# Antibody Fv against GldC: what each mutation did at the interface

A tryptophan on a strand was the most distinctive residue of this site on GldC, a bacterial gliding motility protein. Around it lay loops carrying a methionine and a lysine, and beyond them helices with both acidic and basic side chains. The binder was an antibody Fv, with its heavy and light chains both facing the target.

Structures and outcomes alike were computed with a structure prediction model; nothing was measured.

Target, GldC: MKQSEIKFTVSLDEEKVPVKLEWEASDSGMEGTKVCNATLLTIWDPNENTTLRIDLWTKDMLVDDMKRFFYENFFTLADTYQRATNDVELSSEIKKFATEFGKKAGILESTKL

Starting template, heavy then light chain: VH: EVQLQQSGPELVKPGASVKMSCKASGYLLLFQDLHWVKQKPGQGLEWIGYIFLLDGDTKYNEKFKGKATLTSDKSSSTAYMELSSLTSEDSAVYYCARFGLKSYWGQGTLVTVSA VL: DIVMTQSPATLSVTPGDRVSLSCRASQSIYVSLHWYRQKSHESPRLLIKYAAQLDSGIPSRFSGSGSGSDFTLSINSVEPEDVGVYYCQNYNQYPFTFGSGTKLEIK

Residues are numbered sequentially along each chain. The tryptophan was target W23. In the starting template, heavy Y27 and F31 packed against it, and heavy L101 sat against target E72 and F75. Light Y30 and N92 met target S92, while heavy D57 formed a salt bridge with target R83. Each candidate below was compared with the current template, which changed only when a candidate replaced it.

## 1. Heavy L101G, light N92Q

With heavy L101G and light N92Q together, predicted binding was greatly reduced, and the template stayed. Heavy L101 in CDR-H3 had packed on target E72 and F75; light N92 in CDR-L3 had hydrogen-bonded to target S92. The model gave no reliable placement for the candidate, so its new contacts could not be read. Glycine's lack of a hydrophobic side chain may have contributed, but the two mutations were not separated.

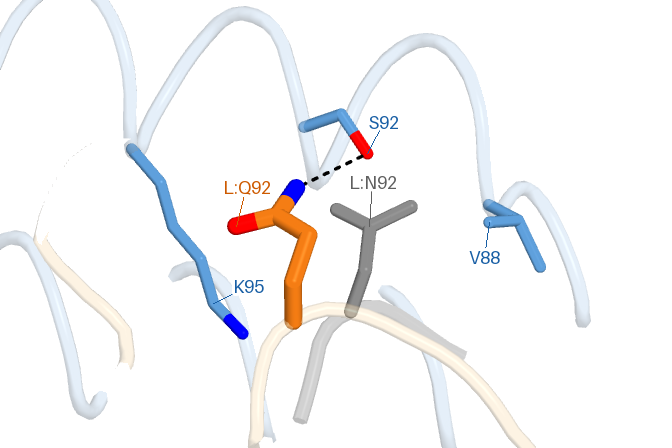
Light N92Q, old side chain in gray and new in orange, with target V88, S92 and K95 in blue. Here and below, any dashes link polar atoms that lie close in one sampled model; the discussion ignores those that don't recur across predictions.

## 2. Heavy D57S, light S32R

The pair heavy D57S/light S32R was predicted to impair binding severely, so the template was kept. Heavy D57 in CDR-H2 had held a salt bridge with target R83, which serine, being uncharged, could not form. Light S32 in CDR-L1 had only grazed target K95, and arginine brought a like charge to that neighborhood. Either change might have hurt; the candidate's pose was too uncertain to tell.

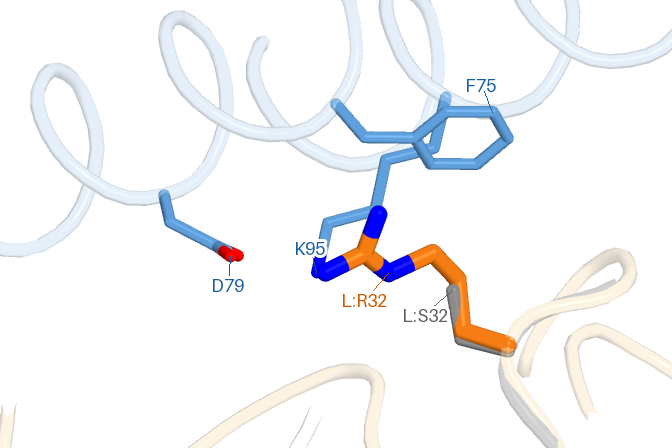
Light S32R laid onto the earlier design's pose, with target F75, D79 and K95.

## 3. Light S32E, light Q93T

Light S32E/Q93T was less likely to bind, by the model, and was not carried forward. Before the change, S32 lightly touched target K95, and Q93 in CDR-L3 packed on target V88. Glutamate could in principle attract the lysine, yet no dependable pose showed it doing so. The contacts therefore left the loss unexplained.

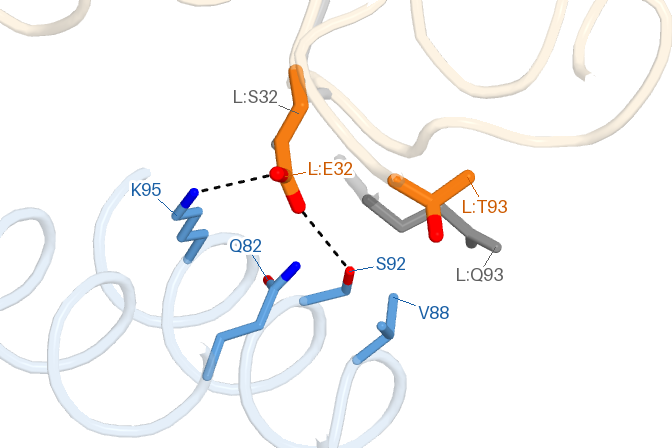
Light S32E and Q93T, with target Q82, V88, S92 and K95.

## 4. Heavy Y50M, light N92E

Computed binding went down for heavy Y50M/light N92E, leaving the template in place. Heavy Y50 in CDR-H2 had packed on target R83, whereas M50 made no lasting contact. Light E92 kept the hydrogen bond to target S92. The pose also shifted: heavy L30 lost target S28, and heavy L101 exchanged target F75 for T76, while light V31 gained F75. Losing an aromatic side chain beside R83 may have mattered, though the shift blurred the cause.

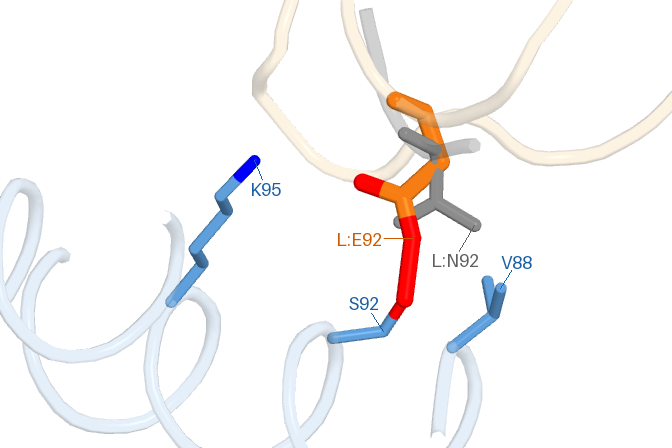
Light N92E, with target V88, S92 and K95.

## 5. Heavy F31S, light Y30G, light Q93M

For heavy F31S with light Y30G/Q93M, predicted binding was reduced, and the template was retained. Three packing residues had been altered: heavy F31 in CDR-H1 against target W23, light Y30 in CDR-L1 against target S92, and light Q93 against target V88. The first two mutations removed aromatic rings, a plausible source of the loss. Without a trustworthy new pose, no single change could be blamed.

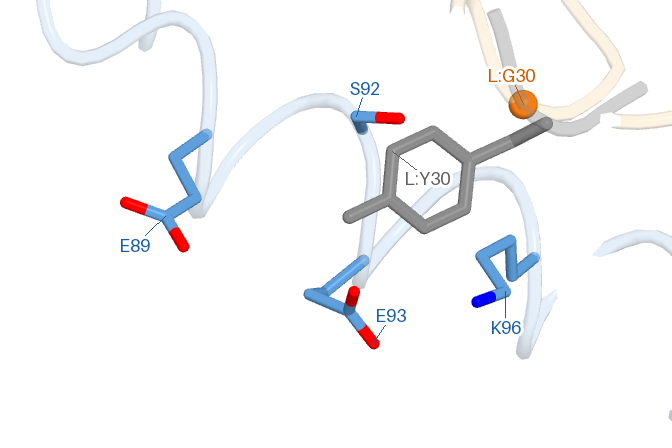
Light Y30G, with target E89, S92, E93 and K96.

## 6. Light Y30K, light S32N, light Y94H

The light-chain triple Y30K/S32N/Y94H was expected to hurt binding, and the template did not change. Its contacts looked richer: K30 formed salt bridges with target E89 and E93 while still packing on S92, and N32 packed on target K95. In CDR-L3, however, H94 only skimmed target Q82, where Y94 had packed. The added charge pairs evidently did not compensate in the prediction, and the contacts did not show why.

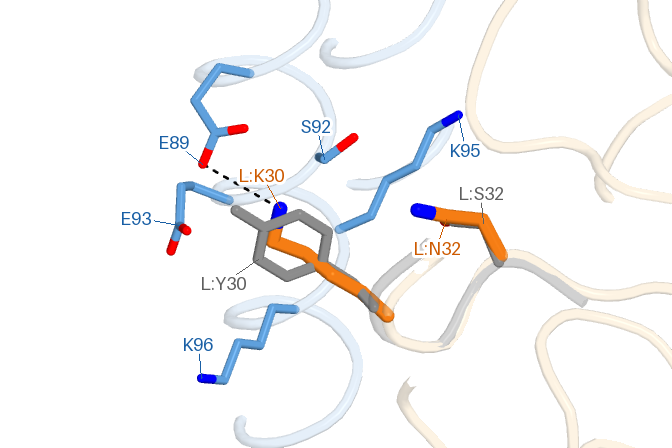
Light Y30K and S32N, with target E89, S92, E93, K95 and K96.

## 7. Heavy Y27S, light A52E

Heavy Y27S/light A52E was predicted to improve binding and became the new template. Heavy Y27 had packed on target W23, M30 and K34; S27 barely reached M30. Meanwhile heavy L28 gained packing on M30, and heavy L30 on target D27. In CDR-L2, light A52 had scarcely met target T111, but E52 formed a salt bridge with target K103. That opposite-charge pairing was the likelier source of the gain, though the mutations came together.

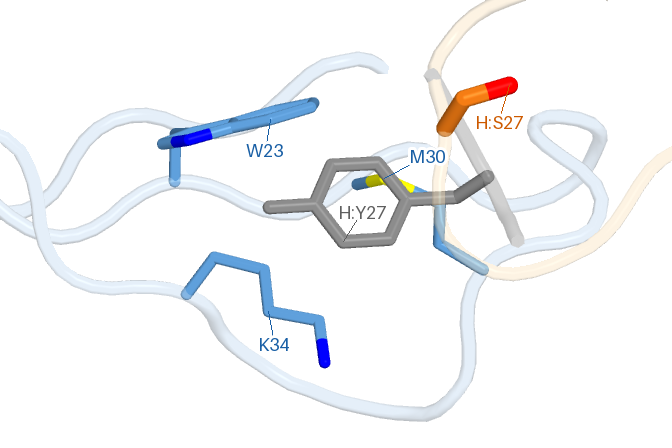
Heavy Y27S, with target W23, M30 and K34.

## 8. Heavy D57Y, light Y30V

Against the updated template, heavy D57Y/light Y30V was less likely to bind, by the model, and was set aside. Heavy D57 lost its salt bridge with target R83, and Y57 found no stable contact. Light V30 still packed on target S92 and added K96, but had no aromatic ring. The missing charge pair offered one plausible reason; the pair of mutations left its share unknown.

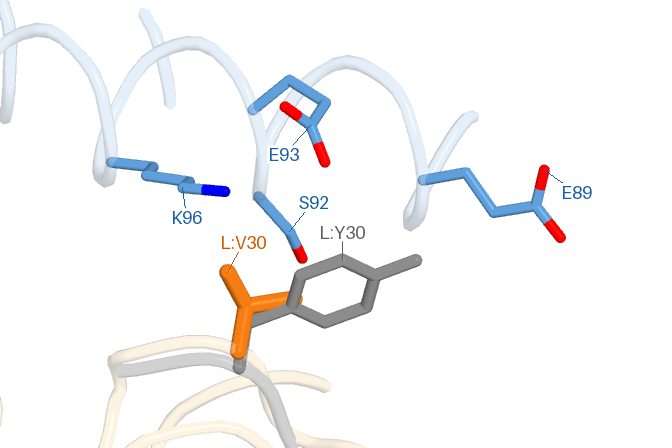
Light Y30V, with target E89, S92, E93 and K96.

## 9. Heavy S27Y, heavy L30I, light N92V

Predicted binding was improved by heavy S27Y/L30I with light N92V, and this candidate became the template. Y27, restored, packed on target M30 and K34, and I30 moved from target D27 and S28 to G29 and M30. Light V92 lost the side-chain hydrogen bond to target S92 but kept its backbone one to target Q82.

The pose shifted as well. Heavy F31 gained packing on W23 and M30, and heavy L54 on S28; heavy L28 left W23 and M30, and heavy Y50 left R83. Greater hydrophobic and aromatic packing around M30 may have helped, without isolating any of the three mutations.

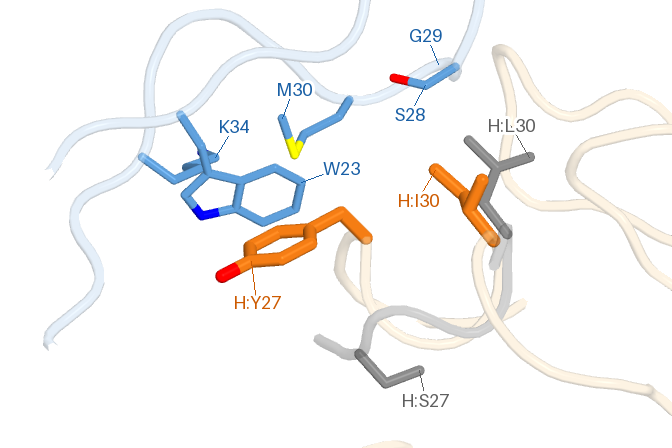
Heavy L30I and S27Y, the old binder laid onto the new pose, with target W23, S28, G29, M30 and K34.

## 10. Light E52Q, light L54H

Computed binding went down with light E52Q/L54H, so E52 and L54 remained in the template. E52 had packed on target T99 and bridged to target K103, despite the like charge of nearby target E100. Q52 kept only a hydrogen bond to K103. Losing the full charge attraction probably weakened this spot, although L54H was also present; residue 54 made no firm target contact in either form.

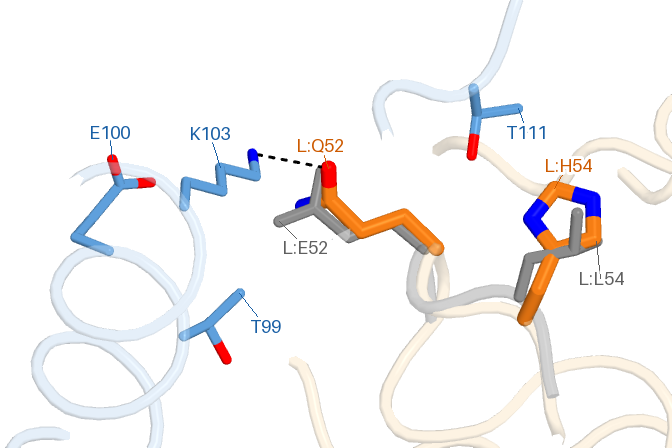
Light E52Q and L54H, with target T99, E100, K103 and T111.

## 11. Heavy I30F, light V31P

For heavy I30F/light V31P, predicted binding was essentially unchanged, and the template was not replaced. Heavy F30 packed on target S28 instead of G29 and M30. Light P31 packed on target K95 and K96, where V31 had made only slight contact.

Elsewhere, heavy Y50 and F52 gained packing on target R83, and heavy D55 replaced D33 as its salt-bridge partner. Heavy F31 lost M30, and heavy L54 lost S28. These gains and losses may have offset one another.

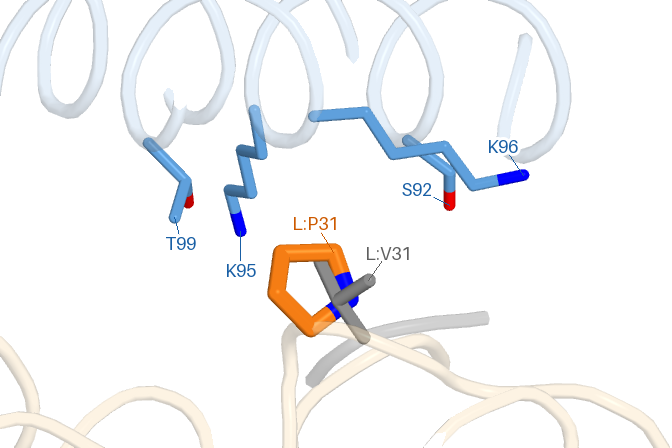
Light V31P, with target S92, K95, K96 and T99.

## 12. Light V31Q, light E52Y

Light V31Q/E52Y was predicted to impair binding and did not enter the template. Q31 touched target K96 and T99 only lightly. Y52 still packed on T99 but gave up the salt bridge with target K103, and light Q53 lost its own packing on T99. An uncharged tyrosine could not replace glutamate's charge pairing, a likely but not isolated reason.

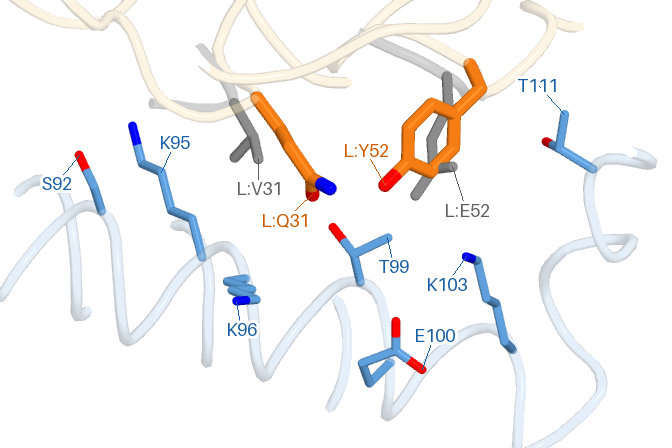
Light E52Y and V31Q, with target S92, K95, K96, T99, E100, K103 and T111.

## 13. Light I29V, light V31I

Light I29V/V31I was more likely to bind, by the model, and was adopted as the template. I31 packed on target K95 and K96, where V31 had only brushed them. Residue 29, also in CDR-L1, had no steady target contact before or after. The larger hydrophobic side chain at 31 probably helped by covering more of the lysines, though any indirect effect of I29V remained unseparated.

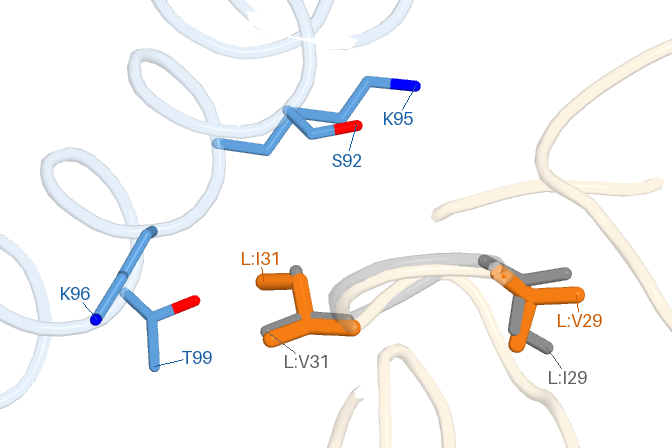
Light V31I and I29V, with target S92, K95, K96 and T99.

## 14. Heavy Y27W, light Y30R, light I31K

Heavy Y27W with light Y30R/I31K was expected to hurt binding badly, and the template held. Heavy W27 packed on target W23, M30 and K34, but heavy I30 lost G29 and M30, and heavy F31 lost M30. Heavy Y50 and F52 gained R83, and heavy S75 gained D27.

On the light chain, R30 gained a salt bridge with target E93 and kept S92, but lost V88 and E89. K31 held no steady contact. Its positive charge near target K95 and K96 was a plausible liability, not a proven sole cause.

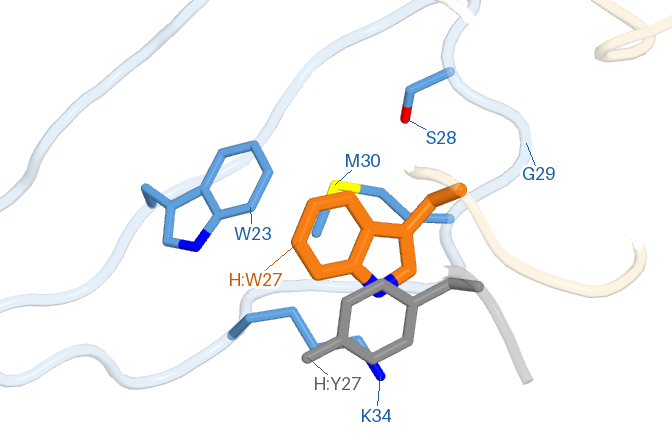
Heavy Y27W, with target W23, S28, G29, M30 and K34.

## 15. Heavy D33S, light Y94D

Heavy D33S/light Y94D left predicted binding about level, and the template was kept. S33 lost the salt bridge that D33 had formed with target R83, while heavy F52 gained packing on that arginine. Light Y94 had just touched R83; D94 made no steady contact. The new packing may have partly covered for the lost charge pair.

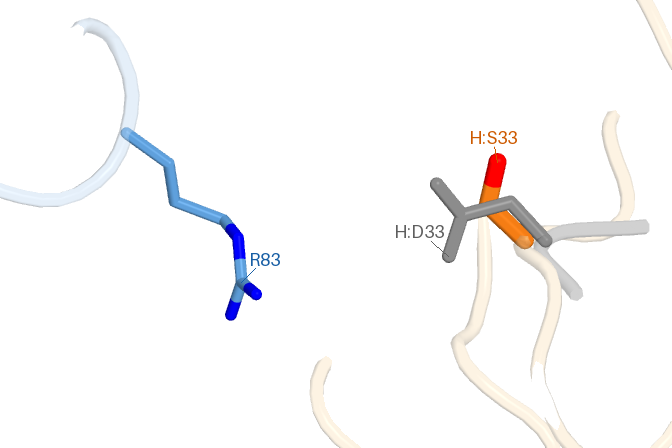
Heavy D33S, with target R83.

## 16. Heavy Q32Y, heavy L54F, heavy D57E

With heavy Q32Y/L54F/D57E, predicted binding was again unchanged, and the existing template stayed. Residue 32 had no firm target contact in either form, and F54 packed on target S28 just as L54 had. E57 gained a salt bridge with target R83, which D57 had lacked in this template. Since D33 already paired with R83 there, a second acid may have added little.

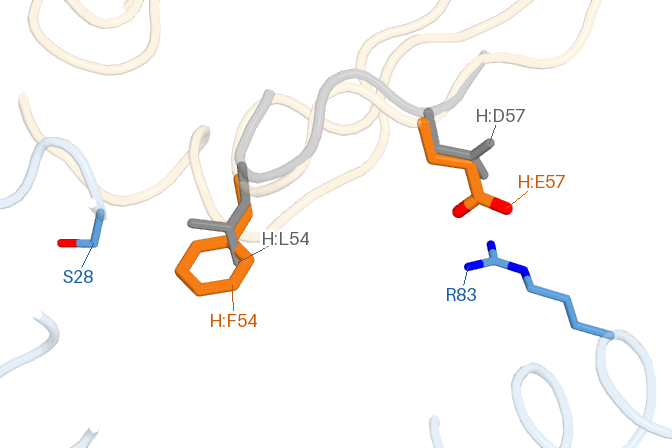
Heavy L54F and D57E, with target S28 and R83.

## 17. Heavy Y50R, heavy L101G, light Y50A

Computed binding went down sharply for heavy Y50R/L101G with light Y50A, and the candidate was dropped. Heavy L101 had packed on target Y71, E72 and F75, and light Y50 on F75 and K95, so both mutations stripped side chains from around F75. Heavy R50 also placed a positive charge near target R83. Lost hydrophobic cover was a reasonable suspect, but the pose was unreliable and the contributions were mixed.

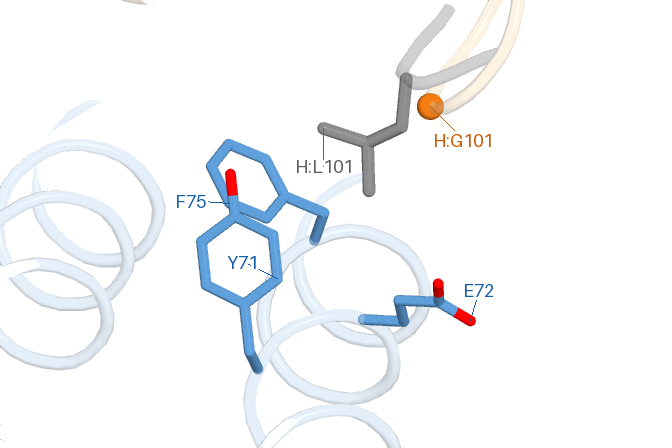
Heavy L101G laid onto the earlier design's pose, with target Y71, E72 and F75.

## 18. Heavy L101V, light Y30H, light S32G

Predicted binding was reduced by heavy L101V with light Y30H/S32G, so the template was unchanged. V101 kept target F75 but lost Y71 and E72. H30 kept S92 but lost V88 and E89, and G32 gave up the faint touch on K95. Smaller side chains at 101 and 30 probably covered less of the target, though their effects were not separated.

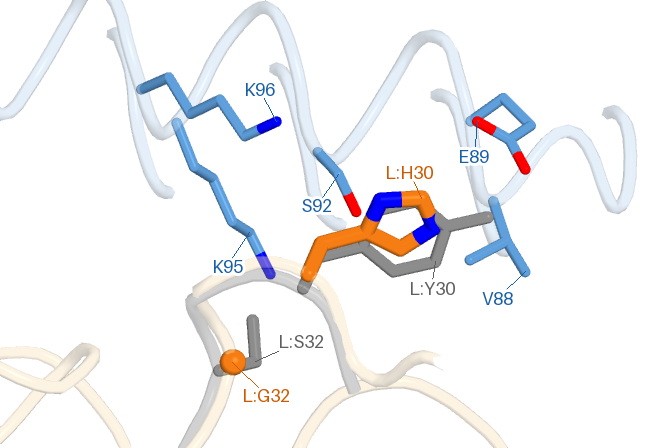
Light Y30H and S32G, with target V88, E89, S92, K95 and K96.

## The overall best

The best design was the template adopted with light I29V/V31I. It also carried heavy L30I and light A52E/N92V, and its predicted binding was far better than the start's.

Final design, heavy then light chain: VH: EVQLQQSGPELVKPGASVKMSCKASGYLLIFQDLHWVKQKPGQGLEWIGYIFLLDGDTKYNEKFKGKATLTSDKSSSTAYMELSSLTSEDSAVYYCARFGLKSYWGQGTLVTVSA VL: DIVMTQSPATLSVTPGDRVSLSCRASQSVYISLHWYRQKSHESPRLLIKYAEQLDSGIPSRFSGSGSGSDFTLSINSVEPEDVGVYYCQNYVQYPFTFGSGTKLEIK

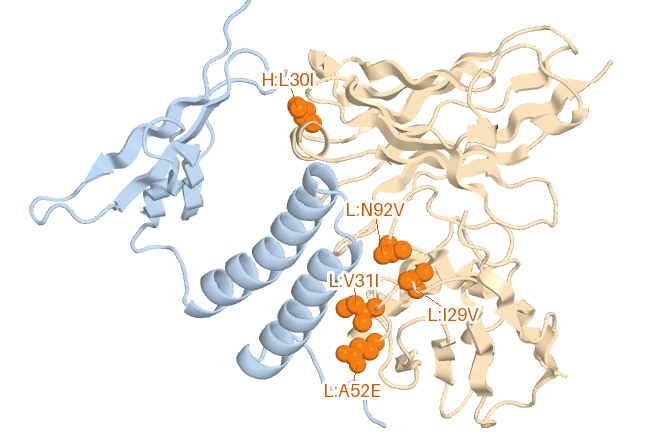
The whole final complex, target in pale blue and binder in pale orange, with side chains that differ from the start as orange spheres.

## What this target wants from a binder

Around target W23 and M30, the predictions favored aromatic and hydrophobic side chains: heavy F31, Y27 and I30. Y27 was not strictly essential, since Y27S appeared in an improved candidate, and I30F came with no net change.

Near target F75, they favored heavy L101, supported by light Y50. Candidates with glycine or valine at 101 all fell, always alongside other mutations. Light Y30 suited the patch around target S92; every replacement tried came in a weaker candidate, even those that gained salt bridges.

Target K103 favored an acid at light 52: glutamine and tyrosine both accompanied losses. Beside target K95 and K96, a hydrophobic residue at light 31, best as isoleucine, looked preferable to glutamine or lysine. Target R83 could pair with a heavy-chain acid, but no single partner seemed indispensable once neighbors could take over.

Light 92 tolerated valine in an improved candidate, with its backbone hydrogen bond to target Q82 intact. Light S32 was best left alone, though the contacts did not explain why. Above all, the predictions advised against emptying the F75 pocket or adding positive charge beside the target's lysines, with the caution that most of these mutations were tested in combination.